Fitting a nanobody to a RelE/ParE family toxin

A surface that mixes small helical side chains with aromatic rings, prolines and carboxylates poses an awkward chemical problem: a binder has to cover the nonpolar parts closely without stranding the polar ones away from water. That was the problem in this run, whose target was a type II toxin-antitoxin system RelE/ParE family toxin from an unclassified Brevundimonas. All the structures were modeled, and every effect on binding is an estimate that has not been tested experimentally.

The target sequence was: MEIASIRHKALRQFAETGRSKGLPAALVGRLTNILAYIDAIATEDELLFPPNFGAHRLTGDRAGVWSLVLTRNWRLTFRVTPDLEIEDMDLEDYH

The starting nanobody, a VHH of 118 residues, was: EVQLQESGGGLVQAGGSLRLSCAASGSSSPILVAGWYRQAPGKQREVVAVIFIDGETDYVDSVKGRFTISRDNAKNTVYLQMNSLKPEDTAVYYCNVKLEGQSRPAEWGKGTLVTVSS

Predicted starting complex, target first:
């Protein structure tokens, strides 16, 4: 699926250039795997396949937002459009 | 342009084994993620297993403990060892790869047919 927009500045730089400056070092390997997987898939339901990604949709005020587990305290979040593009990709710190 | 060639399919009795190979040619870029997929008659292609560049793997529940995905980076080749085969494993098996520096996965190959008789 195509990534149409990334909110987090350091994540956007990493996705575009491979440079990891501004990202917690512990996230870099996992982000590499997740971003490569997202590029490789064609359907939204394929996000659920790797159980270690912990992928699920949020509820309530954030209904329809996807959340993937990076670490205990960090999440990768985004939306998927009807055209199967990923928008508003962001890193969230859940201290 | 990357080209994928699946091989190793065939007719086997239930409980048997097969080893599938997927050769990726036309590029020397590292494989970031590779997967095996299968398509049974009248069904959509579904993921079976994936392997990441760091060696992490994931499997669909129906094949866990029976199938093993592996890779040989020097040969740009991905393997699927299939043990304890069941009739429900009958399908055309396809591989796909996402290479470093490319925004899209490779084009699908022709696949390799696996038929498991009871």
């Amino acid at each position: 699926m195509e990534i149409a927009s990334i909110r987090h500045k350091a994540l956007r730089q990493f996705a575009e250039t491979g440079r990891s400056k501004g990202l917690p070092a512990a996230l870099v390997g996992r982000l590499t795997n997740i971003l490569a997987y997202i590029d490789a898939i064609a359907t939204e339901d394929e996000l659920l396949f790797p159980p270690n990604f912990g992928a699920h949709r949020l509820t309530g005020d954030r209904a329809g937002v996807w959340s993937l587990v990076l670490t205990r305290n960090w999440r990768l979040t985004f939306r998927v459009t009807p055209d199967l593009e990923i928008e508003d990709m962001d890193l969230e710190d859940y201290h | 342009e990357v080209q994928l060639q699946e091989s190793g399919g065939g007719l086997v009795q239930a409980g048997g084994s097969l080893r599938l190979s997927c050769a990726a040619s036309g590029s020397s870029s590292p494989i970031l993620v590779a997967g095996w997929y299968r398509q049974a008659p009248g069904k959509q292609r579904e993921v079976v297993a994936v392997i990441f560049i760091d060696g992490e793997t994931d499997y669909v529940d129906s094949v866990k403990g029976r199938f093993t995905i592996s890779r040989d980076n020097a040969k740009n080749t991905v393997y699927l060892q299939m043990n304890s085969l069941k009739p429900e494993d009958t399908a055309v098996y396809y591989c796909n790869v996402k290479l470093e520096g490319q925004s899209r996965p490779a084009e699908w190959g022709k696949g390799t047919l696996v038929t498991v008789s009871s």

Residues are numbered sequentially along each chain, with no antibody numbering scheme. At the start, the binder's CDR1 residues Leu32 and Val33 rested on the toxin's Ala36. In CDR2, Phe52 lay against the toxin's Asn33, Tyr37 and Phe53, and Asp54 hydrogen-bonded to that Asn33, while Val50, Asp58 and framework Val47 gathered around the toxin's Phe49. From CDR3, Lys98 formed a salt bridge with the toxin's Asp39 and Pro105 touched its Ala40. This design was the first baseline. All mutations were in the binder, and each round was made on, and compared with, the best design up to then.

Round 1 tested Asp58Phe, which gave a better predicted binder. The CDR2 aspartate had lain against the toxin's Phe49, Pro50 and Pro51, a nonpolar stretch with little to offer a carboxylate. Phenylalanine kept those contacts and reached Asn52, and its ring probably suited the aromatic and proline rings better. The binder's Tyr37 and Glu56 also gained hydrogen bonds, to the toxin's Glu46 and Asn52 respectively. This became the baseline.

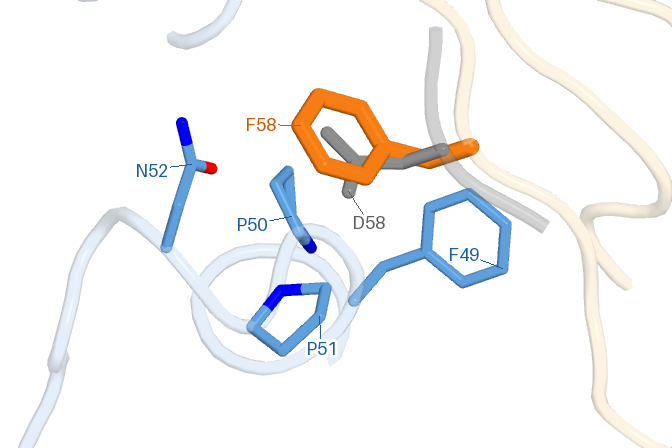
Asp58Phe is shown beside the toxin's Phe49, Pro50, Pro51 and Asn52, with the old side chain gray, the new one orange and target residues blue. Throughout, dashed lines are the polar contacts of just the one model drawn; the text goes by what most predictions agree on, which may be fewer bonds.

With Phe52Lys/Lys98Tyr/Ser103Arg in round 2, computed binding went down sharply. The variant could not be placed reliably, so its contacts are unknown. It put a charge where Phe52 had met aromatic partners and removed the Lys98 salt bridge to the toxin's Asp39; either might have been costly.

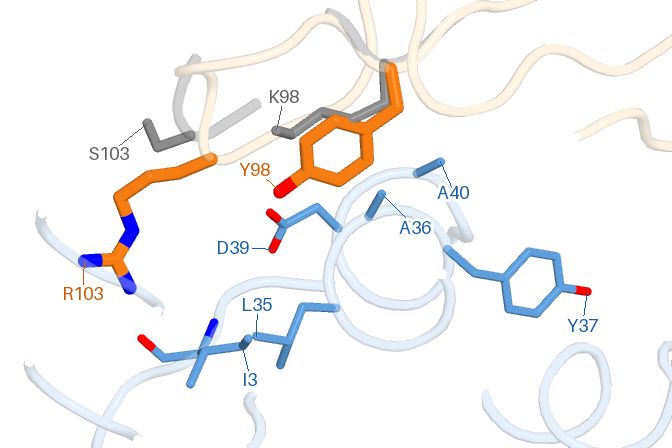
Lys98Tyr and Ser103Arg are shown near the toxin's Ala36, Tyr37, Asp39 and Ala40, with the variant laid onto the earlier pose.

Val33Phe, in round 3, was predicted to be deleterious. The larger CDR1 side chain touched the same toxin residues, Ala36 and Tyr37, but the binder shifted. Its Leu32 left the toxin's Ala36 and its Val50 left Phe49, and new contacts elsewhere apparently did not compensate in this background.

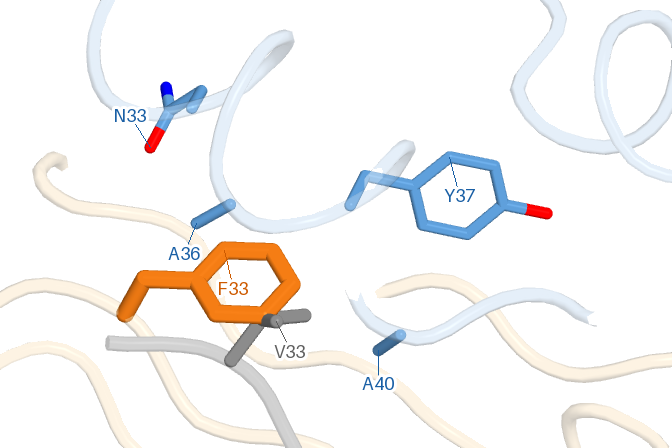
Val33Phe is shown with the toxin's Asn33, Ala36, Tyr37 and Ala40.

Round 4 combined Val33Ala/Val50Lys/Arg104His, and the predicted effect was strongly negative. No dependable pose emerged. Both valines had touched the toxin's Tyr37, so shrinking one and charging the other plausibly disrupted that packing. Arg104, in CDR3, had had no stable partner to lose.

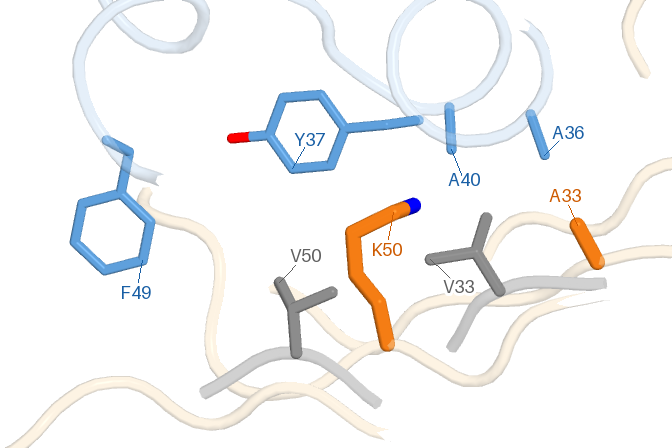
Val50Lys and Val33Ala are shown with the toxin's Ala36, Tyr37, Ala40 and Phe49.

Leu32Ser/Tyr59Leu/Pro105Trp made a much poorer predicted binder in round 5. Tryptophan traded the proline's contact with the toxin's Ala40 for packing on Ala36 and Asp39 and a hydrogen bond to the latter. However, Ser32 lost hold of Ala36, Leu59 gave up a faint contact with Phe49, and the shifted pose drew the binder's Val50 off Phe49 too. The local gain may have come at the expense of the wider fit.

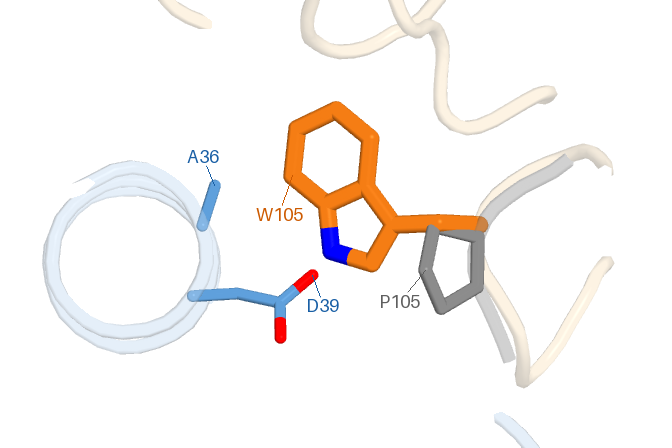
Pro105Trp is shown with the toxin's Ala36 and Asp39, with the old binder laid onto the new pose.

In round 6, Val33Tyr/Phe52His/Lys98Tyr sent computed binding far down. The model gave no trustworthy arrangement to inspect. As in round 2, the phenylalanine at 52 and the lysine at 98 were lost together, so their roles could not be separated from each other or from the added bulk at 33.

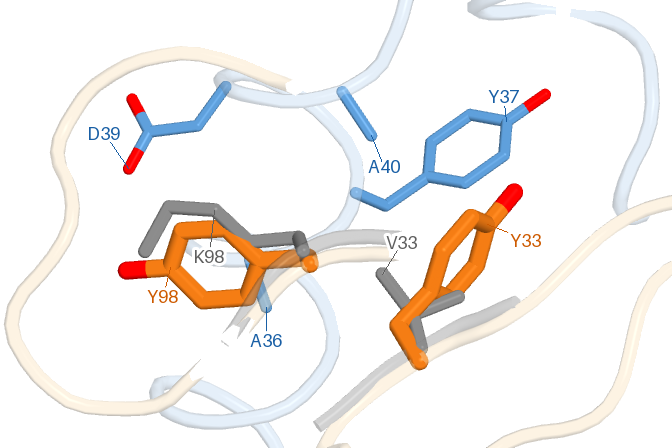
Val33Tyr and Lys98Tyr are shown near the toxin's Ala36, Tyr37, Asp39 and Ala40, with the variant laid onto the earlier pose.

Round 7 brought Val33Phe/Phe58Asp/Tyr59Leu/Pro105Ser, and the predicted effect was positive. In a shifted pose, Phe33 spanned the toxin's Asn33, Ala36 and Tyr37, while Ser105 left Ala40 and hydrogen-bonded to Asp39. The binder's framework engaged as well, its Tyr37 meeting the toxin's Ala40 and its Val47 making a backbone hydrogen bond to Glu46. Asp58 covered less of the proline loop, and Leu59 only grazed Phe49. Since Val33Phe alone had been unfavorable and Phe58Asp undid an earlier gain, the benefit probably depended on the combination. All four mutations passed into the new baseline.

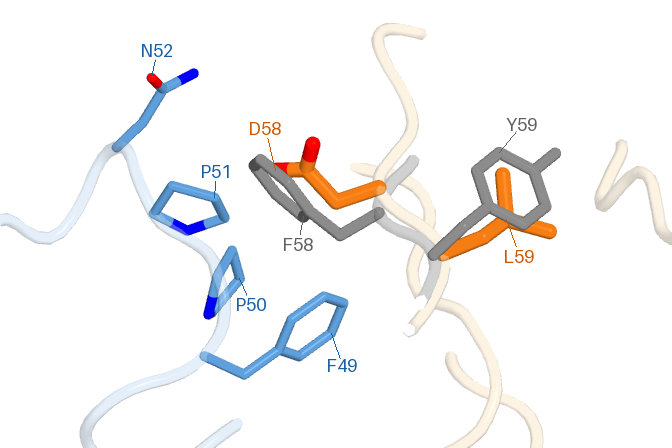
Phe58Asp and Tyr59Leu are shown with the toxin's Phe49, Pro50, Pro51 and Asn52.

Glu56Gln lowered computed binding in round 8. This CDR2 residue only brushed the toxin's Asn52, whether as acid or amide, and the contacts do not explain the loss.

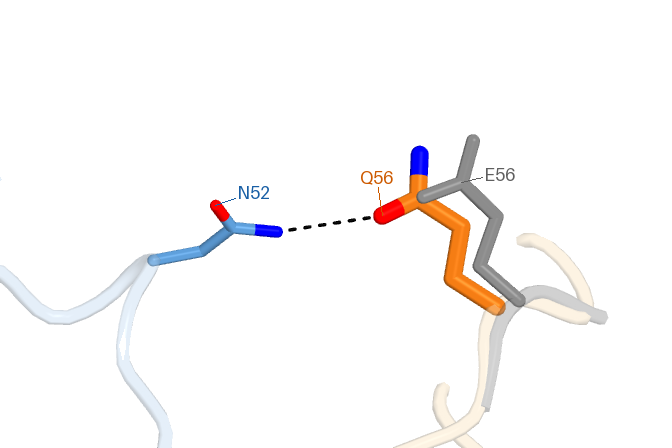
Glu56Gln is shown beside the toxin's Asn52.

For Phe33Tyr, in round 9, the predicted effect was large and negative. The ring stayed on the toxin's Ala36 and Tyr37 but exchanged Asn33 for Ala40. Meanwhile the binder's Ile53, in CDR2, lost its contact with the toxin's Gly29 and its backbone hydrogen bond to Asn33. A single added hydroxyl was responsible, perhaps because accommodating it displaced the ring and loosened the neighboring loop.

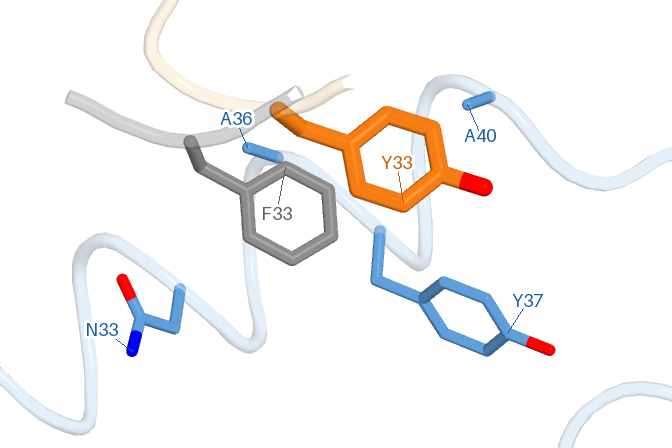
Phe33Tyr is shown with the toxin's Asn33, Ala36, Tyr37 and Ala40.

Round 10, Phe52Thr/Lys98Glu/Ser105Asn, produced a far poorer predicted binder. The nanobody adopted a different pose altogether, with Thr52 on the toxin's His56, Glu98 paired with its Arg30, and Asn105 without a lasting partner. Removing a large nonpolar side chain and placing an acid near the toxin's Asp39 could both have disfavored the earlier arrangement.

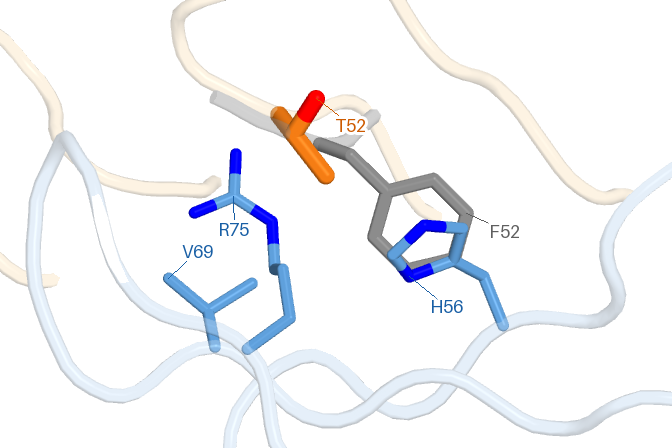
Phe52Thr is shown with the toxin's His56, Val69 and Arg75, with the old binder laid onto the new pose.

Phe33Val/Ile53Leu/Arg104Lys/Ser105Arg was predicted to be strongly deleterious in round 11. Val33 fell short of the toxin's Asn33, and Leu53 lost the isoleucine's hold on Gly29, Thr32 and Asn33. In the baseline, Arg104 had formed salt bridges with the toxin's Glu2 and Asp39; lysine kept the charge but neither partner. Arg105 reached Ala40 and Ile41 instead of Asp39. With the pose shifted and so much released, no single cause stood out.

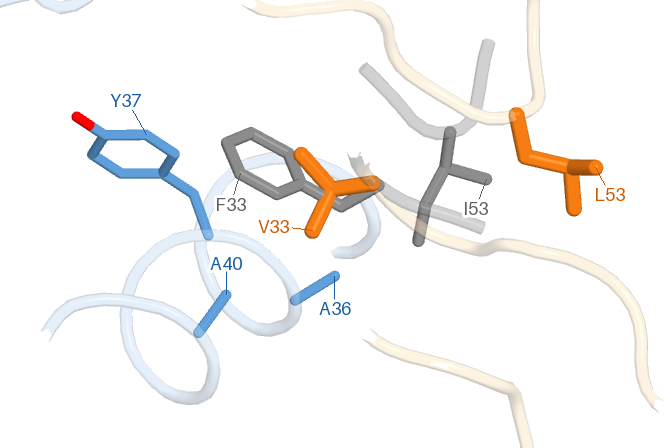
Phe33Val and Ile53Leu are shown with the toxin's Ala36, Tyr37 and Ala40, with the old binder laid onto the new pose.

Computed binding fell steeply with Phe33Tyr/Leu59Phe/Ser105Arg in round 12. Tyr33 retained only the toxin's Tyr37, Phe59 found no regular partner, and Arg105 gave up the hydrogen bond to Asp39. The binder shifted and lost the framework contacts gained in round 7. Phe33Tyr had been very costly alone, so this said little about the other two mutations.

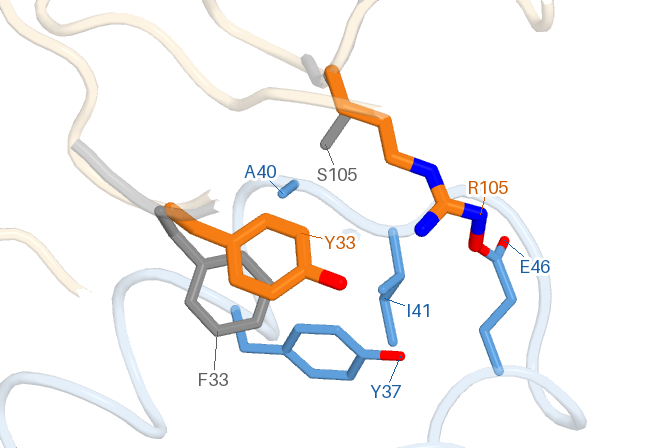
Phe33Tyr and Ser105Arg are shown with the toxin's Tyr37, Ala40, Ile41 and Glu46, with the old binder laid onto the new pose.

Round 13 tried Val50Ile/Arg104Ser/Ser105Arg, with a strongly negative predicted effect. Isoleucine kept the toxin's Tyr37 and Phe49 and added Pro50. In CDR3, though, the salt bridges to Glu2 and Asp39 and the hydrogen bond to Asp39 disappeared, and the binder's Phe33 slid from the toxin's Asn33 and Ala36 to Ala40. Losing the polar anchors seems the likelier cause, although the isoleucine was never tested separately.

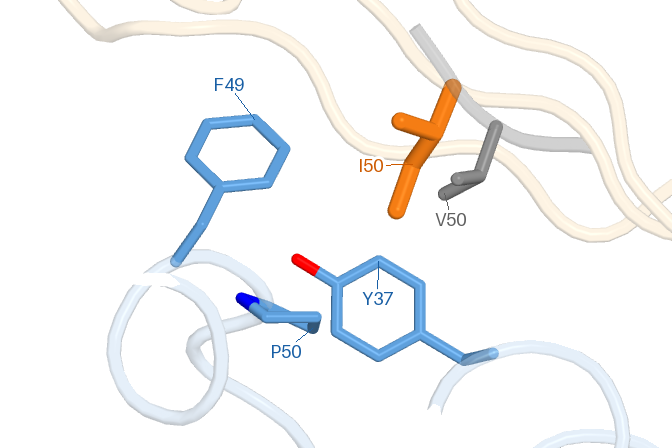
Val50Ile is shown with the toxin's Tyr37, Phe49 and Pro50.

With Phe52Leu/Asp58Phe/Ser103Thr in round 14, computed binding went up. Phe58 again covered the toxin's Phe49 through Asn52. The smaller Leu52 kept Asn33 but released Pro50 and Phe53, and the binder's Val50 now reached Pro50. In CDR3, Thr103 rested on the toxin's Glu16 and Thr17, without the serine's hydrogen bond to the Glu16 backbone. Round 1 makes Phe58 a likely contributor, though it was not isolated here. This variant became the baseline.

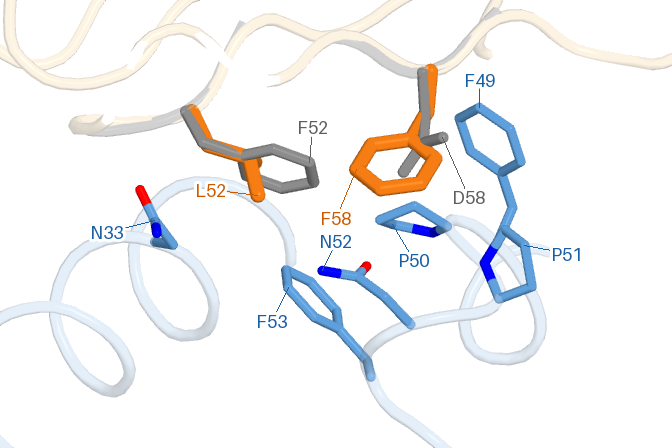
Asp58Phe and Phe52Leu are shown with the toxin's Asn33, Phe49, Pro50, Pro51, Asn52 and Phe53.

Val50Asn, in round 15, gave a much poorer predicted binder. Valine had sat among the toxin's Tyr37, Phe49 and Pro50, whereas asparagine held only Tyr37. The binder's Val47 also left that tyrosine, and its Phe58 left the toxin's Asn52. An amide among these rings would probably shed water without finding replacement hydrogen bonds.

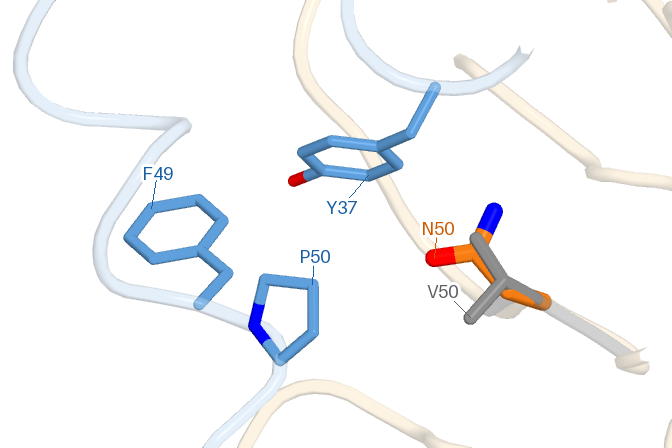
Val50Asn is shown with the toxin's Tyr37, Phe49 and Pro50.

In round 16, Leu52Ile/Phe58Tyr/Leu59Ile/Arg104Leu was predicted to be deleterious. The two isoleucines preserved the contacts of the leucines. Tyr58 gained a hydrogen bond to the toxin's Asn52 but lost Pro50, as did the binder's Val50, and Leu104 could not pair with Glu2 or Asp39. The lost salt bridges and thinner proline packing were both plausible costs.

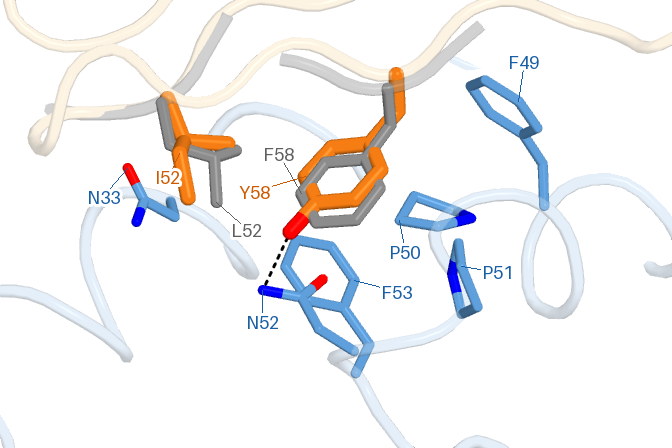
Phe58Tyr and Leu52Ile are shown with the toxin's Asn33, Phe49, Pro50, Pro51, Asn52 and Phe53.

The predicted effect of Val50Gln/Leu52Asn/Ile53Leu in round 17 was heavily negative. The modeling did not settle on a credible complex. Amides had replaced two nonpolar CDR2 side chains at the interface, and the result agreed with round 15 without singling out position 50.

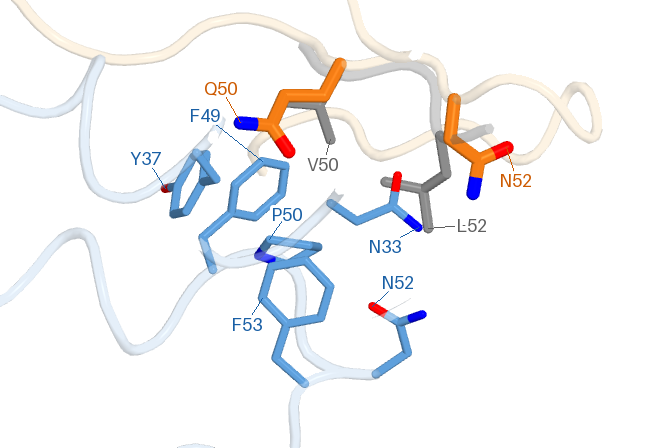
Val50Gln and Leu52Asn are shown near the toxin's Asn33, Tyr37, Phe49 and Pro50, with the variant laid onto the earlier pose.

Thr103Leu was predicted to be neutral in round 18. Leucine lay on the toxin's Glu16 and Thr17 as threonine had, suggesting that the hydroxyl was dispensable, although the binder's Ser105 lost its backbone hydrogen bond to Asp39. The baseline stayed.

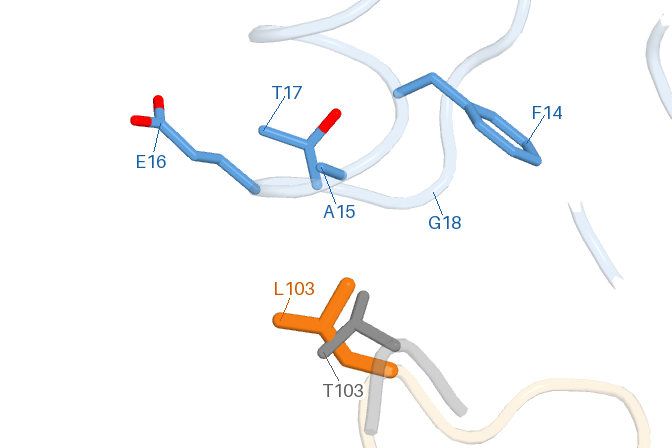
Thr103Leu is shown with the toxin's Ala15, Glu16, Thr17 and Gly18.

Round 19, Ile53Ser/Gln102Ser/Thr103Val, left computed binding essentially unchanged. Ser53 gave up packing on the toxin's Gly29, Thr32 and Asn33, but kept the backbone hydrogen bond to Asn33 and added another, perhaps an even trade. Val103 matched the threonine's contacts, and position 102 stayed disengaged. These mutations were not carried forward.

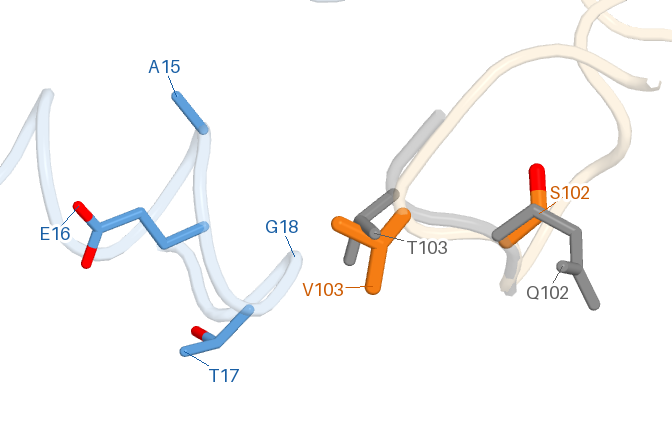
Thr103Val and Gln102Ser are shown with the toxin's Ala15, Glu16, Thr17 and Gly18.

The best design overall was that of round 14, a far better predicted binder than the start, with a confidently modeled interface. It carried Val33Phe/Phe52Leu/Asp58Phe/Tyr59Leu/Ser103Thr/Pro105Ser.

Its sequence was: EVQLQESGGGLVQAGGSLRLSCAASGSSSPILFAGWYRQAPGKQREVVAVILIDGETFLVDSVKGRFTISRDNAKNTVYLQMNSLKPEDTAVYYCNVKLEGQTRSAEWGKGTLVTVSS

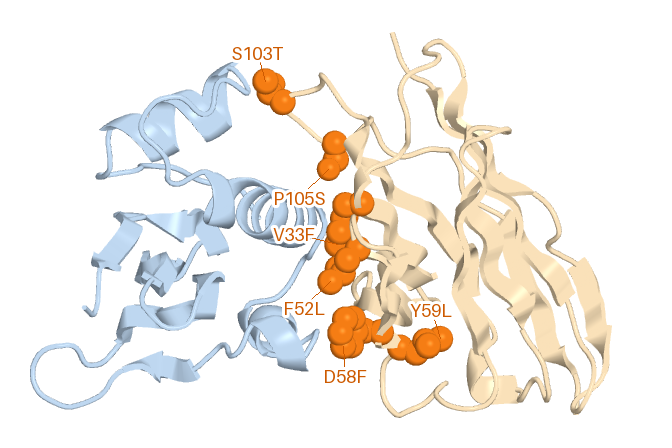
The final complex is shown with the toxin pale blue, the binder pale orange and the side chains that differ from the start as orange spheres.

For this target, the predictions favor nonpolar coverage of the toxin's Tyr37 and its Phe49 to Pro51 loop, with valine at binder position 50 and phenylalanine at 58, supported by framework Val47. Single mutations back both choices, though aspartate at 58 was tolerated in one combination. Against the toxin's helix at Asn33 and Ala36, they favor phenylalanine at 33, provided the surrounding residues suit it, a nonpolar side chain such as leucine at 52, and a residue at 53 that preserves the backbone hydrogen bond to Asn33. At the toxin's acidic Glu2 and Asp39, they favor Arg104 beside a small Ser105, on evidence from combined mutations only. Position 103 accepted threonine, leucine or valine.

The clearest things to avoid, by these predictions, are tyrosine at 33 and a polar side chain at 50, with a lesser, unexplained penalty for glutamine in place of Glu56. Polar or charged residues at 52, arginine at 105 and replacements for Lys98 appeared only in much poorer predicted binders, but always alongside other mutations, so those warnings are less certain.